# Fitting a helical minibinder to a DNA repair methyltransferase

How does a small protein grip a surface where greasy leucines lie among charged glutamates and stretches of loop backbone? Covering nonpolar atoms is generally favorable, but stripping water from the polar groups beside them has a cost. A 63-residue minibinder faces this problem on its target, methylated-DNA--protein-cysteine methyltransferase.

Target sequence: MKKVFFYDTAIGRIGIAENGAGITDLFFDEVDMPKGSVLEETELLKETAKQLKEYLEGERKNFELLLCSEGTKFQKKVWEALESIPYGETRTYKQIAEQIGNPKACRAVGMANNKNPISIIIPCHRVIGSNGRLVGYGGGIEMKKKLIDIENQPSKMSQI

Starting binder: SLEESFKVIDRVLKEEASDFSPKQRKDYYRLMRENLRIMKGKMSLEAVELAAEGAIKFVRKNN

A model of the two together, with the target as the first chain:
């Protein structure tokens, strides 16, 4: 049974879910709330929200959270590859497909990227089109731009 | 119990990450202790096992 709570952040109201072992979902719209979940703020959700707010303020580059993503074996391979993308860097869908050993699976990688259950923490916003084009994102293209911009703000992090 | 939780933590490390360096093992145990602390020791052994598998993935990704 998942436990969910909502937090007001600089990028709007965010829902976060956990299953007693790790974070399972991070979503921007209440329609994405996991079915059968209960509304309950846990200590893990509080810690997750704290780290998320630190990231949004440019004070945190890496999340130290245990994740329990749910999905197909292929989806999990893609999401794990996304987690390897360093803060402030991007990859193309083709690069991710090559990384997971299936270089012809770009479309399927894009579909898995869009199905990311734990937005931001699994950094699907760091994957872009081969021409640098921003395509597809569960929170919308404007959210993707905002997250990329946060990560490209050197004056808030590494410039001090 | 905490003792039973650490038996699971030790077993998962031996079974799935016997290749970890001393630093990776230290990071793994640090993450598991922090997770148990955040959860106030109220994790089922099944949840501990899932968390341990997640901690291994976290350590591999960041090292």
């Amino acid at each position: 049974m998942k436990k969910v709570f909502f937090y007001d952040t600089a990028i709007g109201r965010i829902g976060i879910a956990e299953n007693g072992a790790g974070i399972t979902d991070l979503f921007f719209d209440e329609v994405d709330m996991p079915k059968g979940s209960v509304l309950e703020e846990t200590e893990l959700l509080k810690e997750t929200a704290k780290q998320l707010k630190e990231y949004l303020e440019g004070e945190r580059k890496n999340f130290e959270l245990l994740l329990c993503s749910e999905g197909t074996k292929f989806q999990k391979k893609v999401w794990e590859a996304l987690e390897s993308i360093p803060y402030g860097e991007t990859r193309t869908y083709k690069q991710i497909a090559e990384q997971i050993g299936n270089p012809k699976a770009c479309r399927a990688v894009g579909m898995a990227n869009n199905k990311n259950p734990i937005s931001i923490i699994i950094p699907c916003h760091r994957v872009i089109g081969s021409n640098g084009r921003l395509v597809g994102y569960g929170g919308g293209i404007e959210m993707k731009k905002k997250l990329i911009d946060i990560e490209n703000q050197p004056s808030k992090m590494s410039q001090i | 119990s905490l003792e039973e939780s650490f038996k699971v933590i030790d077993r998962v490390l031996k079974e799935e990450a016997s290749d970890f360096s001393p630093k990776q093992r230290k990071d793994y145990y640090r993450l598991m202790r922090e997770n148990l602390r955040i959860m106030k020791g109220k994790m089922s052994l099944e949840a501990v096992e899932l968390a341990a598998e997640g901690a291994i993935k976290f350590v591999r990704k960041n090292n």

Nothing here is measured in a laboratory: both the structures and the effects of substitutions are computed predictions. All substitutions are in the binder, and each variant is built on and compared with the working design, the best one so far. The first working design is the starting binder, which the model cannot place on the target with confidence.

## The binder's helices 2 and 3 and their connecting loop

Our model suggests that I38V/A47L/A51L/F58Y has little effect on recognition of the target. The variant trims a side chain on helix 2 and enlarges three on helix 3. Its placement is as uncertain as before, so there are no reliable contacts to compare, and the starting binder stays.

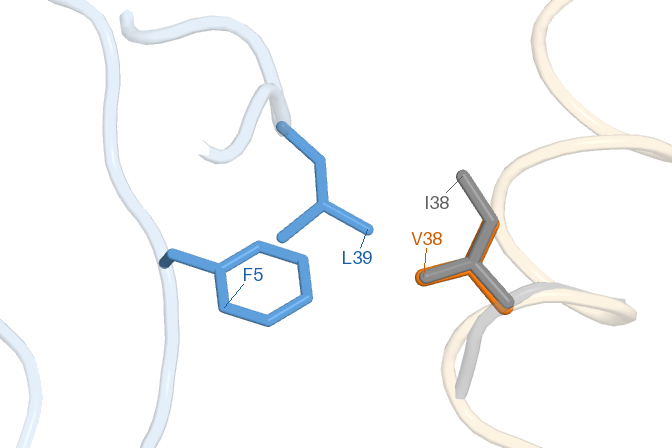
I38V near target F5 and L39, with the old binder laid onto the new pose (old side chain gray, new one orange, target residues blue). Dashes in these pictures mark polar contacts in a single prediction; a bond that most other predictions lack is treated as absent in the text.

The binder is changed by R30E, and what follows for predicted binding is impairment. This reverses a charge on helix 2. Repulsion from the target's glutamates is a plausible cause, but neither design docks clearly enough to show it. R30 is kept.

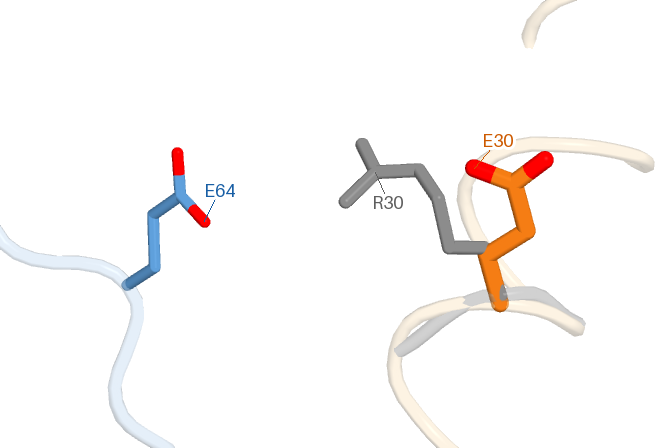
R30E, shown with target E64.

Introducing K40M/M43S/A47L/K61Q is expected to lower binding. These substitutions in the loop and helix 3 remove two positive charges, which might matter near an acidic surface. Without dependable contacts the cause remains open, and the variant is dropped.

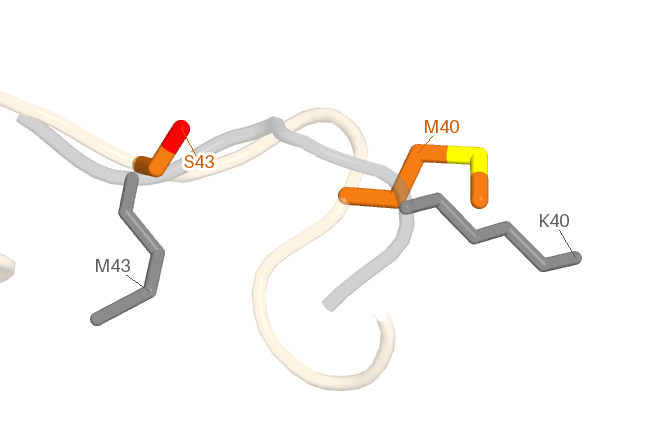
K40M and M43S, with the old binder laid onto the new pose and no target residue near enough to draw.

The model suggests that M43T hinders recognition. A flexible methionine in the loop becomes a short, branched, more polar threonine. The placement is still unresolved, so contacts offer no explanation, and M43 stays.

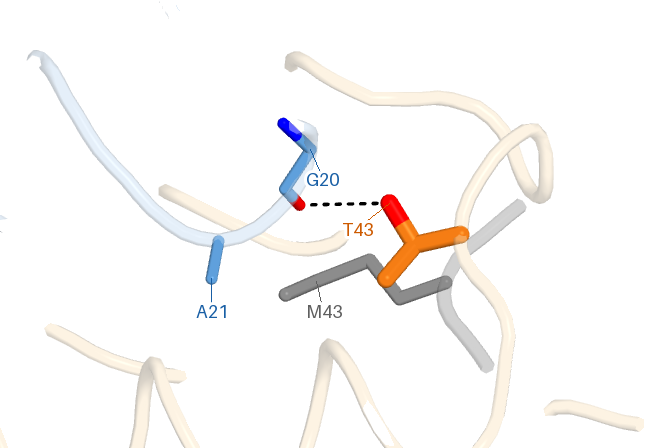
M43T, shown with target G20 and A21.

## The target's leucines and their neighbors

Changing the binder by G54L brings a large enhancement in predicted binding. The binder now takes up a well-defined position, with L54 on helix 3 resting against target L66, L67 and C68. Glycine has no side chain to offer this nonpolar stretch, whereas leucine can cover it and probably steadies the helix too. This variant becomes the working design.

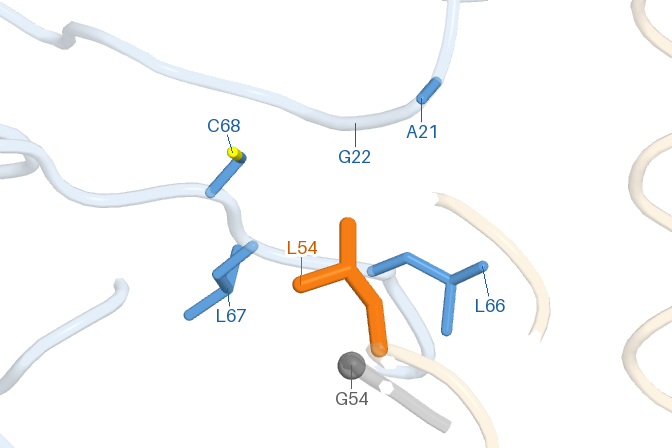
G54L among target A21, G22, L66, L67 and C68.

Introducing I38V is predicted to lower binding sharply. On helix 2, I38 lies against target E43, L44 and E47, while valine reaches only E43. The missing carbon apparently lets isoleucine span the leucine and the nonpolar stems of the glutamates, and I38 is retained. The same substitution appeared in the neutral first variant, where there may have been no settled interface to damage.

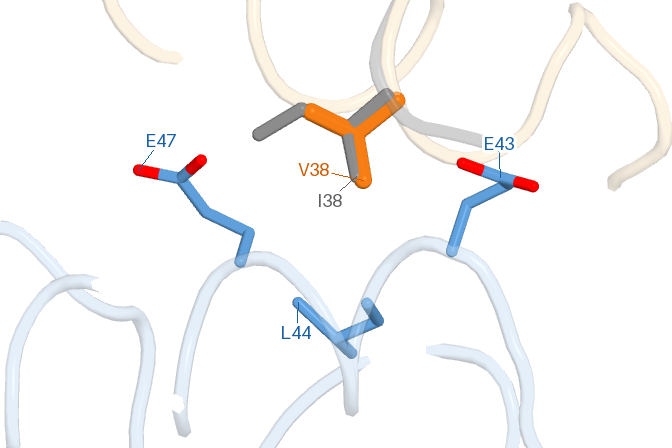
I38V beside target E43, L44 and E47.

Our model suggests that M43T, now tried alongside L54, greatly hinders recognition. M43 only grazes target G20 and A21, yet with threonine the binder loses its defined position. So light a contact hardly explains the result, and an effect on the shape of the binder's loop is one possibility. Methionine stays again.

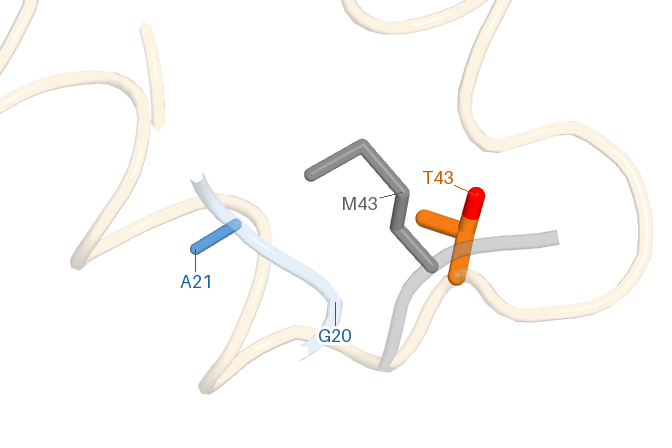
M43T near target G20 and A21, with the variant laid onto the earlier pose.

The binder is changed by L50V/A55V/K57L/F58M, and severe impairment of predicted binding follows. In the working design, L50 meets target A21 and C68, A55 meets target L66, F58 lies against target E64, and K57 brushes target E80. The variant cannot be placed reliably and is discarded. Valine may be too short at 50 or too bulky at 55, and it suits helices poorly, but no single substitution can be blamed.

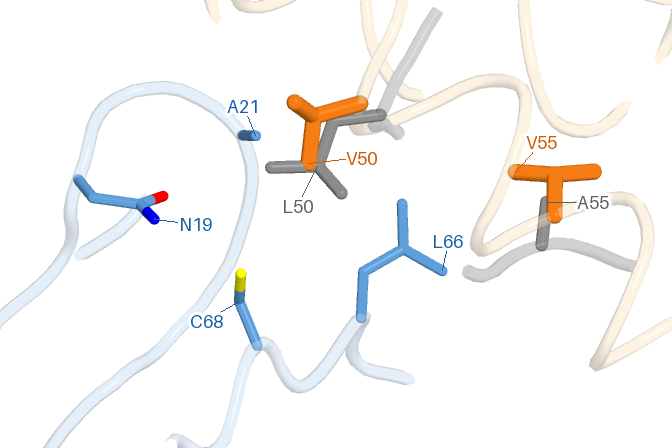
L50V and A55V with target N19, A21, L66 and C68.

Introducing K40R/A47I/L50I/K57R is expected to lower binding greatly. Beforehand, K40 forms a salt bridge with target E43, A47 skims target G20 and A21, and L50 and K57 sit as just described. Afterward, no clear docking remains. Three of the substitutions look conservative, but keeping charge or greasiness does not preserve shape, and isoleucine at 47 may crowd the target loop. The working design is unchanged.

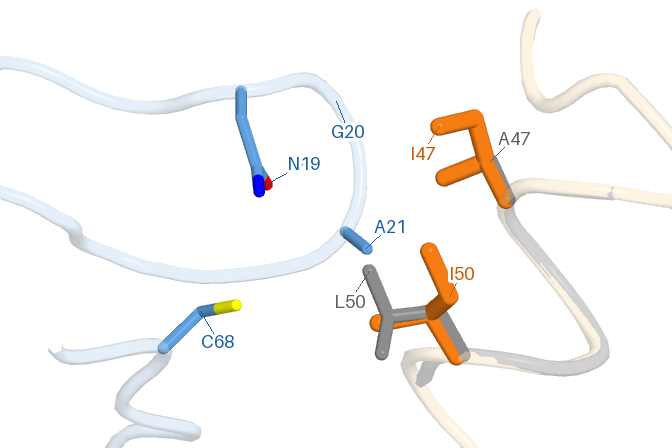
L50I and A47I laid onto the earlier pose, near target N19, G20, A21 and C68.

The model suggests that N35M/M43H/L54I/K57R strongly hinders recognition. N35 had rested on target L66 and L54 on target L66, L67 and C68, with lighter touches from M43 and K57. The variant has no trustworthy placement and is set aside. Isoleucine branches closer to the backbone than leucine and may fit poorly at 54, although the other substitutions could equally be responsible.

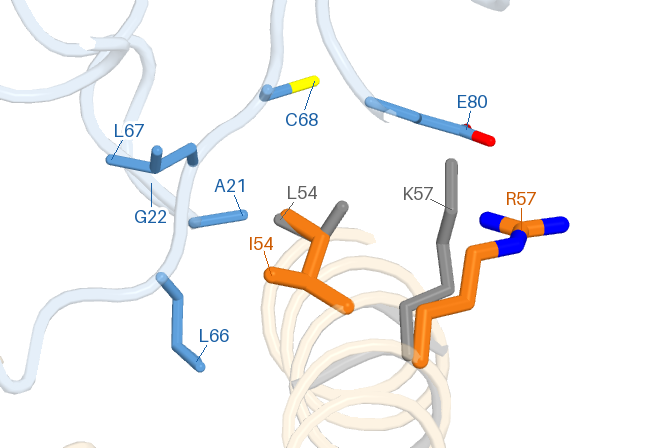
L54I and K57R laid onto the earlier pose, with target A21, G22, L66, L67, C68 and E80.

With the binder changed by N35S/I38T/M39F/L54E, the prediction is a large impairment of binding. All four original residues touch target leucines, including M39, which lies against target G20 and L44. The model can no longer settle on a pose. Putting a charge at 54 and a shorter, polar side chain at 38 plausibly spoils the nonpolar core, though the effects cannot be separated. None is carried forward.

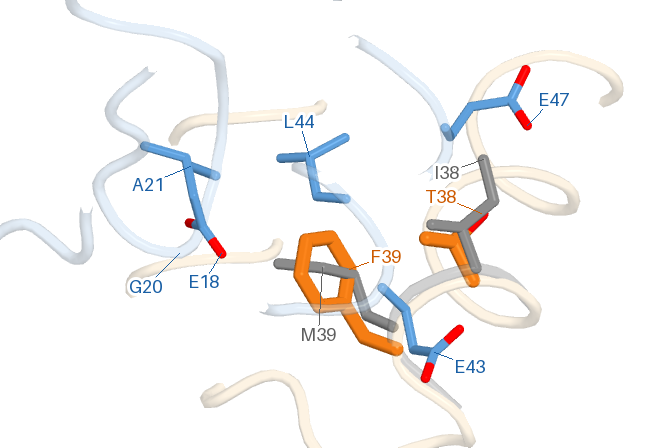
M39F and I38T laid onto the earlier pose, with target E18, G20, A21, E43, L44 and E47.

## The target loop at G20 and A21

Introducing N35H is predicted to raise binding. Histidine keeps asparagine's contact with target L66, adds one with target L44, and forms a hydrogen bond to the backbone of target A21. Its ring offers both a flat face and polar nitrogens, which seems to suit a spot where leucines border accessible backbone. N35H joins G54L in the working design.

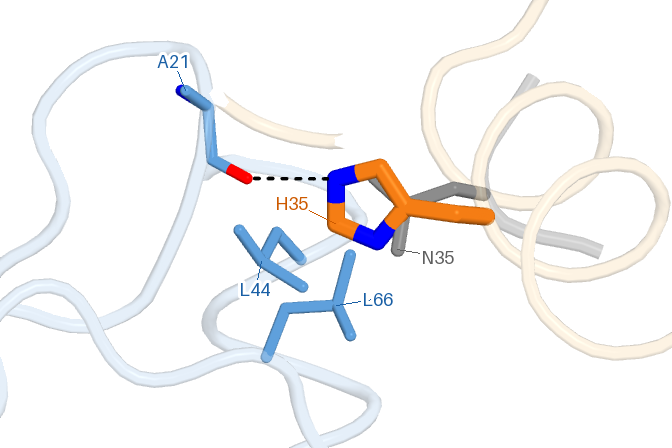
N35H with target A21, L44 and L66.

Our model suggests that S18K/M39Q/A52S/K61R enhances recognition. Q39 trades methionine's packing against target G20 and L44 for a hydrogen bond to the backbone of that glycine. R61 keeps lysine's salt bridge to target E83 but gives up contact with target E80, and the binder's A47 now settles against target A21. Positions 18 and 52 make no consistent target contact before or after. The new hydrogen bond is an attractive explanation, but it is not tested alone. All four substitutions enter the working design.

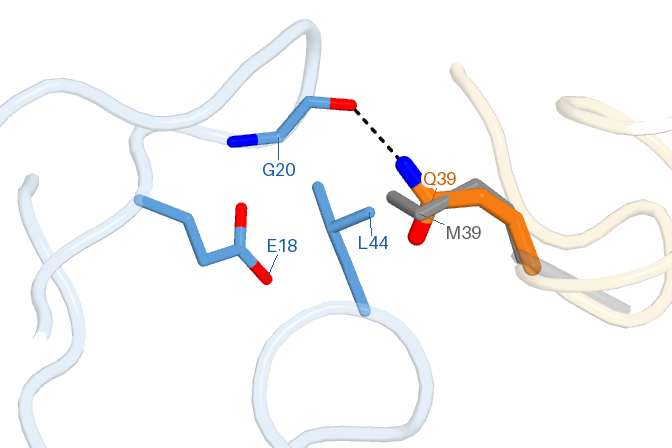
M39Q with target E18, G20 and L44.

## The target's acidic rim

The binder is changed by R61W, and the computed result is impaired binding. Tryptophan lies against target E80 and S84, but the salt bridge to target E83 is gone. Elsewhere, binder L31 gains contact with target L66, while binder A47 loses its packing on target A21. The new contacts apparently do not repay the lost ones, and R61 stays.

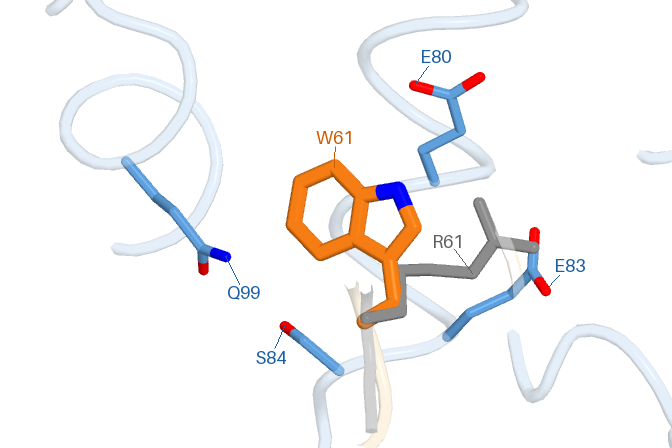
R61W with target E80, E83, S84 and Q99.

Introducing I38L/K40Y/L50K/R61K is expected to lower binding steeply. It reshapes the side chain facing target L44, removes the charge paired with target E43, and puts a lysine where leucine covered target A21 and C68. No reliable pose survives. Lysine at 61 paired with target E83 in earlier designs, so the other three substitutions are likelier causes. The variant is dropped.

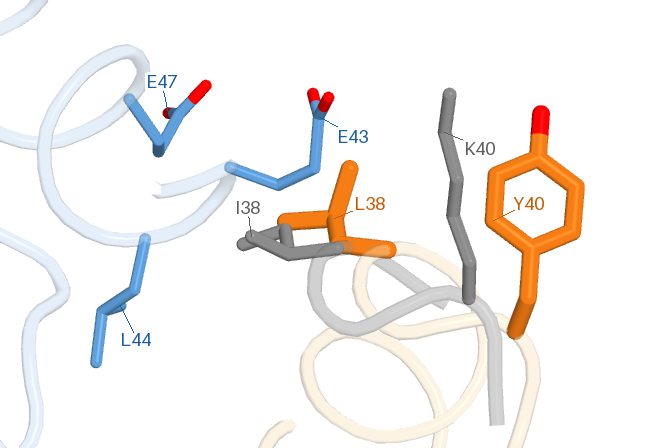
I38L and K40Y laid onto the earlier pose, beside target E43, L44 and E47.

Our model suggests that F58T greatly hinders recognition. Phenylalanine lies against target E64, whereas threonine merely brushes target L66, and binder L50 also loses contact with target C68. The large ring may help hold helix 3 in position, so that its removal is felt two turns away. F58 is kept.

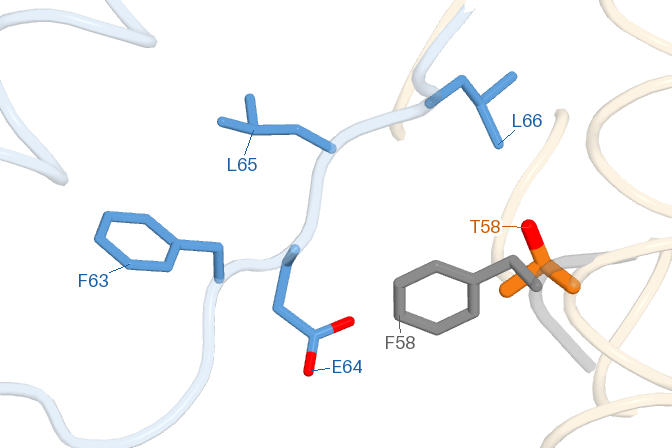
F58T with target F63, E64, L65 and L66.

## The interface as a whole

The best design carries S18K/N35H/M39Q/A52S/G54L/K61R. It is predicted to bind far better than the starting binder, through a confidently modelled interface.

Final binder: SLEESFKVIDRVLKEEAKDFSPKQRKDYYRLMREHLRIQKGKMSLEAVELASELAIKFVRRNN

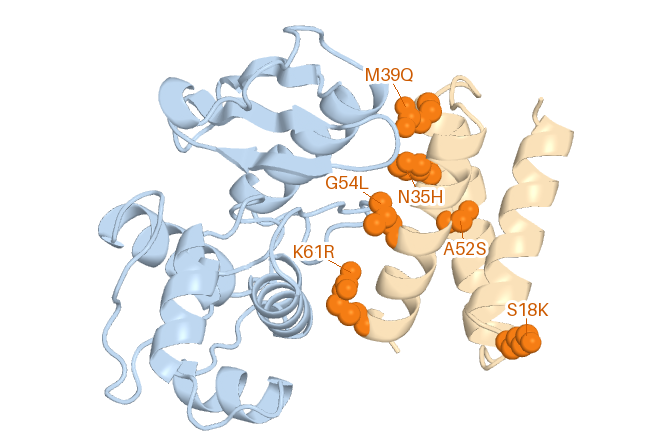
The final complex, with the target pale blue, the binder pale orange, and side chains that differ from the start as orange spheres.

The predictions favor a closely fitted nonpolar center. The binder's L54 covers target L66, L67 and C68, its I38 spans target E43, L44 and E47, and its F58 rests on target E64. Single substitutions support all three, with a smaller residue faring much worse in each case. Binder L50 and the alanines at 47, 51 and 55 fill in against target A21, L66 and C68, though these are varied only in groups.

Beside this center, the predictions favor side chains that hydrogen-bond to the target's backbone: histidine at 35 for target A21 and, less certainly, glutamine at 39 for target G20. At the rim they favor positive charge, with binder R30, K40 and R61 forming salt bridges to target E64, E43 and E83, respectively.

They argue against shrinking the side chains at binder positions 38, 54 and 58, reversing the charge at 30, trading the charge at 61 for tryptophan, and replacing the lightly engaged M43 with threonine. More tentatively, since the evidence comes from combined substitutions, they favor keeping charged side chains out of positions 50 and 54.